# Edits to an antibody Fv against a LysR family regulator

The target was a LysR family transcriptional regulator from Enterobacteriaceae.

Target sequence: AQQNILALLHTFETAALHMSFTKAATTLSLTQGAVSQRMRSLESMLGFRLFIRMTRKLQLTDEGERLLSVLAFSLKRISDE

Starting Fv, numbered sequentially along each chain: VH: EVKLLESGPGLVAPSESLSITCTISGFERSYRGVSWIRQPPGKGLEWLGVIYSEGHKAFNSLFKSRLSITRDNSKSQVFLEMDSLQTDDTAMYYCAKMLMVQTNSYWGQGTSVTVSS VL: EIVMTQSPKFMSTSIGDRVNITCKATQNVGQYLTWYQQKPGQSPQALIFLTSKRATGVPARFTGSGSGTDFTLTINNVKSEDLADYFCLQQYSLQNTFGSGTKLEIK

All structures and binding outcomes described here came from computation, not from experiment.

## 1. Heavy-chain Y52→W + E54→K

In CDR-H2, Y52 rested against target R66, while E54 formed a salt bridge with R66 but lay near the like-charged target E63. Together the edits were predicted to strengthen binding greatly, and this variant became the parent sequence.

W52 spread across target D62, R66 and S69, and K54 paired with E63. A broader ring and the replacement of repulsion by attraction could both have helped, but their shares could not be separated.

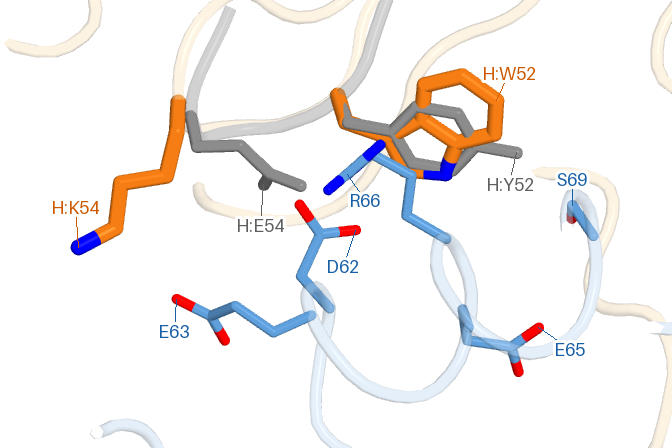
Heavy-chain Y52→W + E54→K near target D62, E63, R66 and S69, with old side chains gray, new ones orange and target residues blue. Throughout, dashed lines are the polar contacts of just the one model drawn; the discussion ignores those that don't recur across predictions.

## 2. Heavy-chain V101→T

V101, in CDR-H3, nestled against target M19, L60 and L68. Threonine was expected to reduce affinity, and the parent sequence stood.

T101 kept M19 and L60 and hydrogen-bonded to target E65, but lost L68. Light-chain F49 reached M19, while light-chain K53 lost its bond to the target L17 backbone. Threonine resembles valine in shape, so its hydroxyl was probably a poor match for this nonpolar patch.

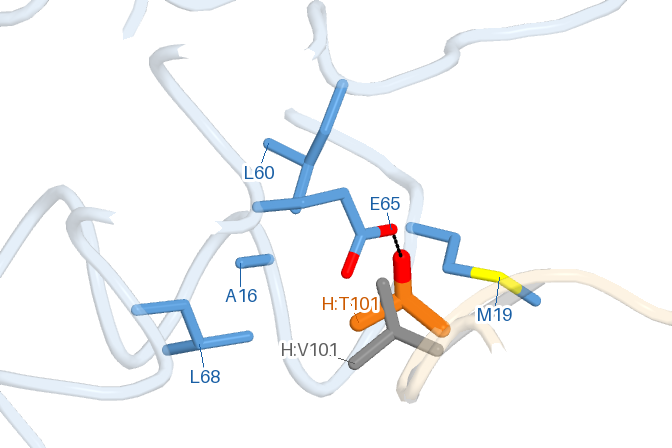
Heavy-chain V101→T with target M19, L60, E65 and L68.

## 3. Heavy-chain M100→R + light-chain Y92→F

M100, in CDR-H3, lay on target L68 and S69, and Y92, in CDR-L3, covered target A72, F73 and K76. The pair left predicted binding about the same and was not carried forward.

Both new residues kept those partners, and light-chain N28 came against K76. Arginine's long aliphatic stem may have stood in for methionine, as phenylalanine's ring did for tyrosine's.

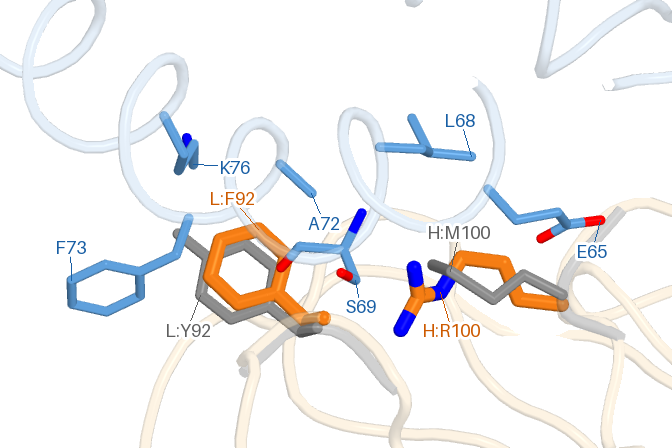
Heavy-chain M100→R + light-chain Y92→F with target L68, S69, A72, F73 and K76.

## 4. Light-chain Y32→M

Y32, in CDR-L1, hydrogen-bonded to target E13 and packed against L17, L68 and A72. By the model, the methionine variant was far less likely to bind, and it was discarded.

M32 retained only L68 and A72, and heavy-chain W52 slipped off target S69. Tyrosine apparently did two jobs, bridging nonpolar residues with its ring and reaching a carboxylate with its hydroxyl. Methionine could do only part of the first.

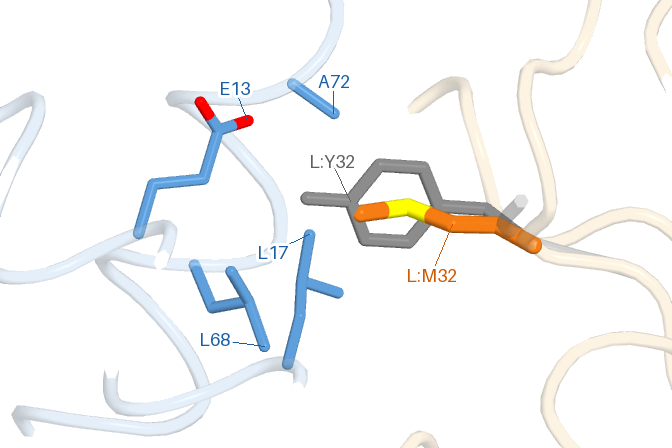
Light-chain Y32→M with target E13, L17, L68 and A72.

## 5. Heavy-chain L99→T

L99, in CDR-H3, only grazed target E65. The edit was predicted to boost binding, and the variant became the new parent sequence.

T99 made no lasting contact with the target, but heavy-chain K97 gained a salt bridge to E65. The benefit therefore seemed indirect: a smaller, more polar residue may have let the loop settle so that the lysine could reach the glutamate.

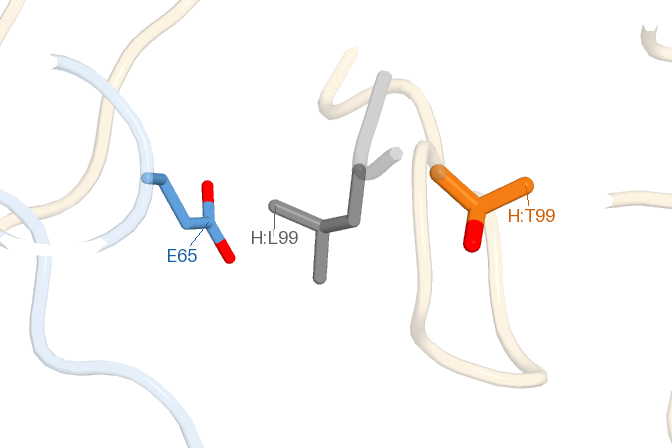
Heavy-chain L99→T with target E65.

## 6. Light-chain L94→Q

L94, in CDR-L3, leaned on target V70. Expected affinity hardly moved with glutamine, so leucine stayed.

Q94 leaned on V70 too, suggesting that this contact did not require a wholly nonpolar side chain.

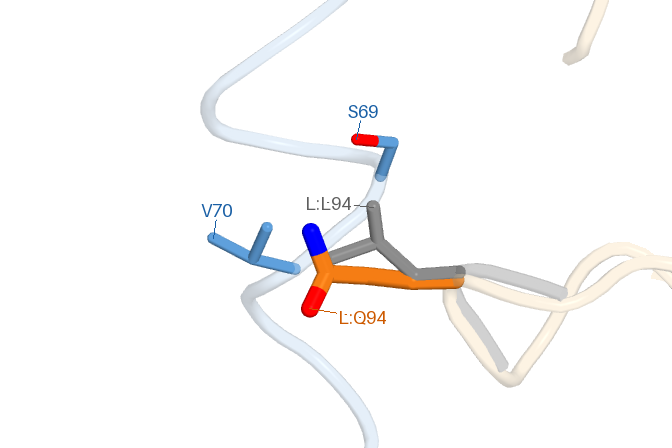
Light-chain L94→Q with target S69 and V70.

## 7. Heavy-chain H56→Y + V101→T

H56, in CDR-H2, packed against target R66, and V101 by now touched target A16, L17, M19, L60 and L68. The combination was predicted to weaken binding sharply and was set aside.

Y56 preserved the R66 contact, whereas T101 gave up A16, L17 and L68. T101 and the heavy-chain M100 backbone bonded to target E65, but heavy-chain R32 lost its hold on target L60, T61 and E65. Variant 2 made threonine the likelier cause, although tyrosine's effect was not isolated.

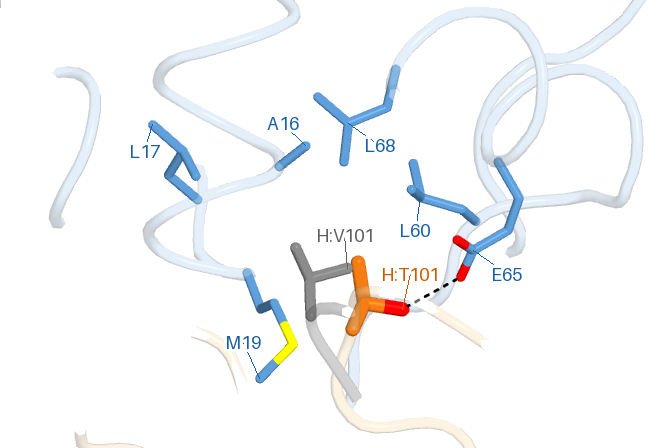
Heavy-chain V101→T with target A16, L17, M19, L60, E65 and L68.

## 8. Light-chain Y92→F

Y92 lay along the target helix at A72, F73 and K76. Removing its hydroxyl made no appreciable difference to predicted binding, and the parent sequence was retained.

F92 kept the same packing and added a hydrogen bond between its backbone and that of F73, while light-chain L94 left target V70. The ring seemed sufficient here.

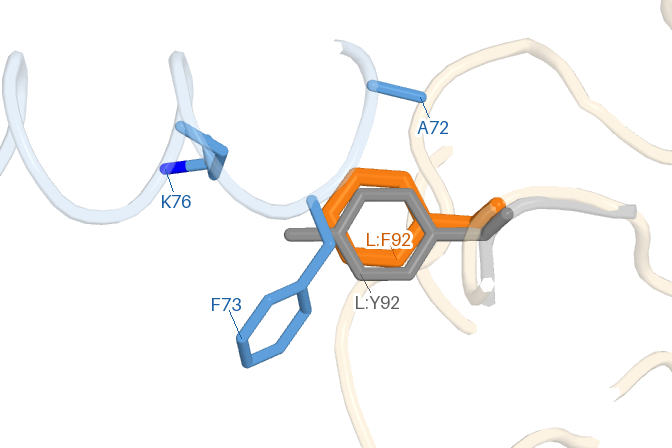
Light-chain Y92→F with target A72, F73 and K76.

## 9. Light-chain L94→Q + N96→Y

In CDR-L3, L94 touched target V70, and N96 had no consistent partner on the target. The model found this variant about as likely to bind as the parent sequence, which remained in place.

Q94 switched to a hydrogen bond with target S69, which Y96 merely brushed. Heavy-chain R32 lost target T61, and light-chain Y32 lost target L68. Small gains and losses may have cancelled.

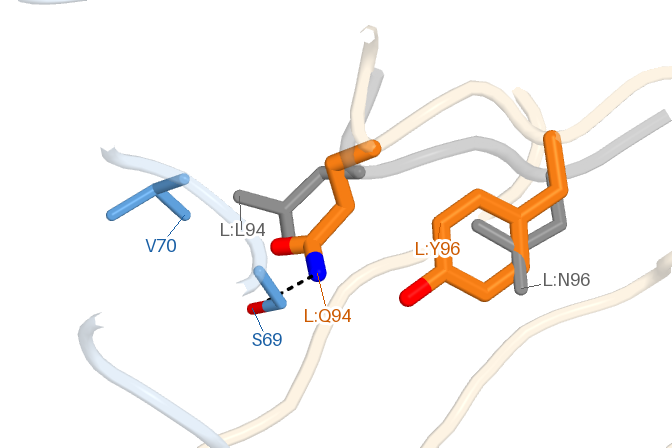
Light-chain L94→Q + N96→Y with target S69 and V70.

## 10. Heavy-chain V101→T

In the parent sequence containing T99, V101 sat among target A16, L17, M19, L60 and L68. Threonine was predicted to diminish binding substantially, so valine was kept.

T101 packed only on M19 and L60. It bonded to target E65, as did the heavy-chain M100 backbone, but heavy-chain K97 and Q102 lost their links to that glutamate. New light-chain contacts from F49 and K53 to M19 did not compensate. The hydroxyl probably cost nonpolar packing while disturbing the existing polar network.

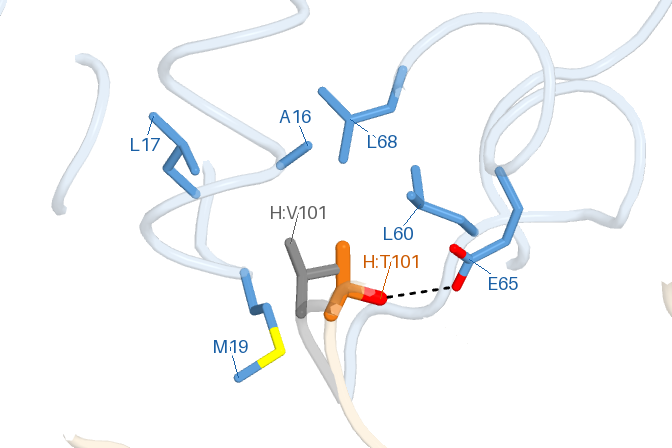
Heavy-chain V101→T with target A16, L17, M19, L60, E65 and L68.

## 11. Heavy-chain S53→G + V101→T

S53, in CDR-H2, packed against target D62 and hydrogen-bonded to it through both backbone and side chain. V101 filled the nonpolar patch around target L60 and L68. A large reduction in affinity was expected from the pair, and neither edit was adopted.

G53 kept only the backbone bond. T101 again held just target M19 and L60, this time without bonding to E65, and heavy-chain K97 lost its salt bridge. Given variant 10, threonine could have accounted for the decline by itself.

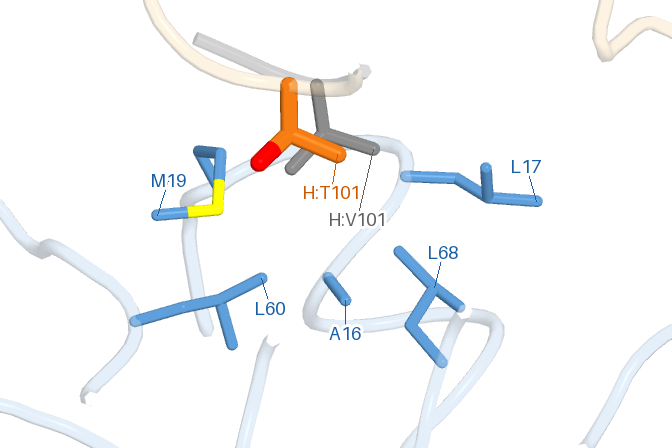
Heavy-chain V101→T with target A16, L17, M19, L60 and L68.

## 12. Heavy-chain S53→G + light-chain L94→Q

S53 engaged target D62 through its backbone and hydroxyl, and L94 rested on target V70. Predicted binding was essentially unchanged, as was the choice of parent sequence.

G53 retained the backbone bond, Q94 stayed on V70, and heavy-chain R32 gained packing against D62. The serine hydroxyl appeared dispensable in this setting, perhaps because R32 made up for it.

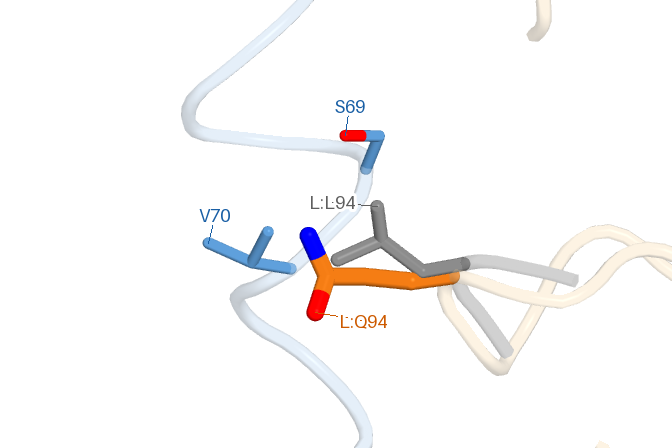
Light-chain L94→Q with target S69 and V70.

## 13. Heavy-chain G33→S

G33, in CDR-H1, hydrogen-bonded to target D62 through its backbone. Serine was expected neither to enhance nor to reduce affinity appreciably, and it was not taken forward.

S33 made the same backbone bond. There seemed to be room for a small side chain, but it found no new partner.

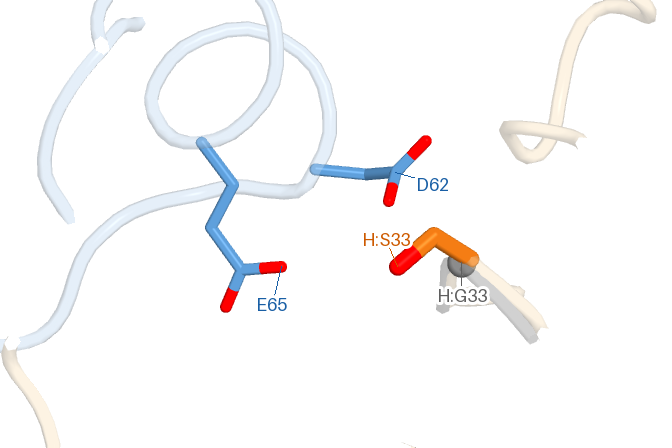
Heavy-chain G33→S with target D62 and E65.

## 14. Heavy-chain K54→H

K54 formed a salt bridge with target E63. With histidine, the design was much less likely to bind according to the model, so lysine remained.

H54 lost E63 and only skimmed target D62, and heavy-chain R32 came off target T61. Shorter than lysine and mostly uncharged at neutral pH, histidine probably lacked both the reach and the charge that this acidic spot rewarded.

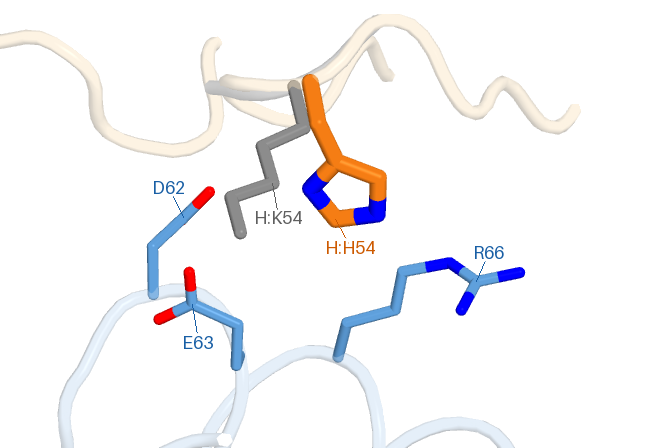
Heavy-chain K54→H with target D62, E63 and R66.

## 15. Light-chain K53→W

K53, in CDR-L2, donated a hydrogen bond to the backbone of target L17. The edit was predicted to weaken binding and was dropped.

W53 packed against target H18 instead. Heavy-chain R32 exchanged target T61 for D62, and heavy-chain Q102 bonded to the target L60 backbone. These gains apparently did not replace lysine's bond near the end of the helix, where backbone carbonyls tend to welcome a positive donor.

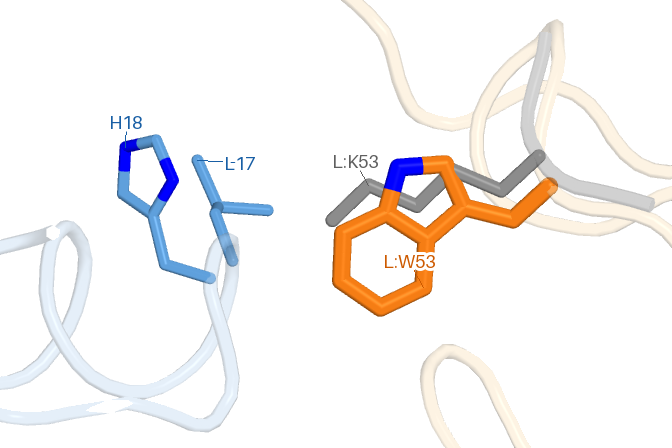
Light-chain K53→W with target L17 and H18.

## 16. Heavy-chain S53→A

S53 met target D62 with packing and with backbone and side-chain hydrogen bonds. Alanine was expected to reduce affinity, and the parent sequence was kept.

A53 preserved the packing and the backbone bond but lacked the hydroxyl bond, and heavy-chain R32 lost target T61. Glycine had also lacked the hydroxyl in variant 12 without a predicted penalty, so the missing bond was not a full explanation. A methyl group beside the carboxylate may have been less suitable than either a hydroxyl or open space.

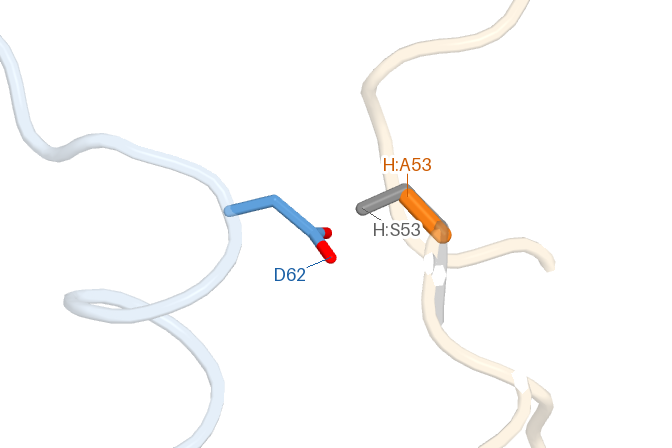
Heavy-chain S53→A with target D62.

## What the target wanted from a binder

The best design was variant 5, carrying heavy-chain Y52→W + E54→K + L99→T. It was predicted to bind far more strongly than the starting Fv, and its interface was modelled with confidence.

Final sequence: VH: EVKLLESGPGLVAPSESLSITCTISGFERSYRGVSWIRQPPGKGLEWLGVIWSKGHKAFNSLFKSRLSITRDNSKSQVFLEMDSLQTDDTAMYYCAKMTMVQTNSYWGQGTSVTVSS VL: EIVMTQSPKFMSTSIGDRVNITCKATQNVGQYLTWYQQKPGQSPQALIFLTSKRATGVPARFTGSGSGTDFTLTINNVKSEDLADYFCLQQYSLQNTFGSGTKLEIK

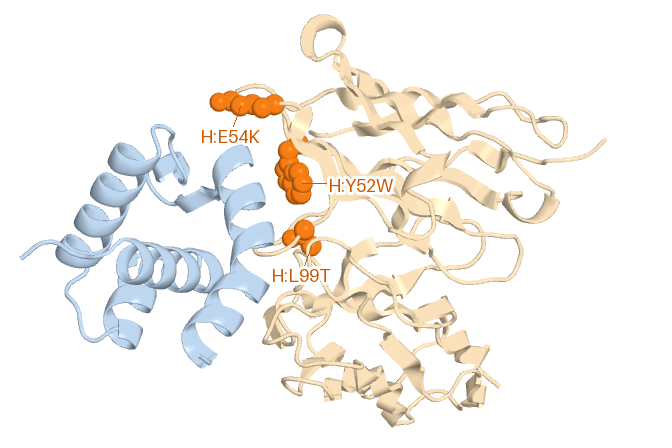
The final complex, with the target pale blue, the binder pale orange and side chains that differ from the start shown as orange spheres.

The predictions favored positive charges and hydrogen-bond donors facing the target's acidic helix residues. Heavy-chain K54 paired with E63, heavy-chain R32 and K97 with E65, and heavy-chain G33 and S53 bonded to D62. Alongside them, heavy-chain W52 covered D62 and R66, while threonine at heavy-chain 99 was preferred to leucine without itself engaging the target.

On the neighboring patch of target A16, L17, M19, L60 and L68, the predictions favored nonpolar valine at heavy-chain 101. They also favored tyrosine at light-chain 32, joining that patch to target E13, and lysine at light-chain 53 for the L17 backbone. Light-chain 92 accepted either tyrosine or phenylalanine, and light-chain 94 either leucine or glutamine.

By the model, the edits to avoid were heavy-chain V101→T, K54→H and S53→A, and light-chain Y32→M and K53→W. Fresh contacts did not make up for disturbing a side chain already matched to its part of the target.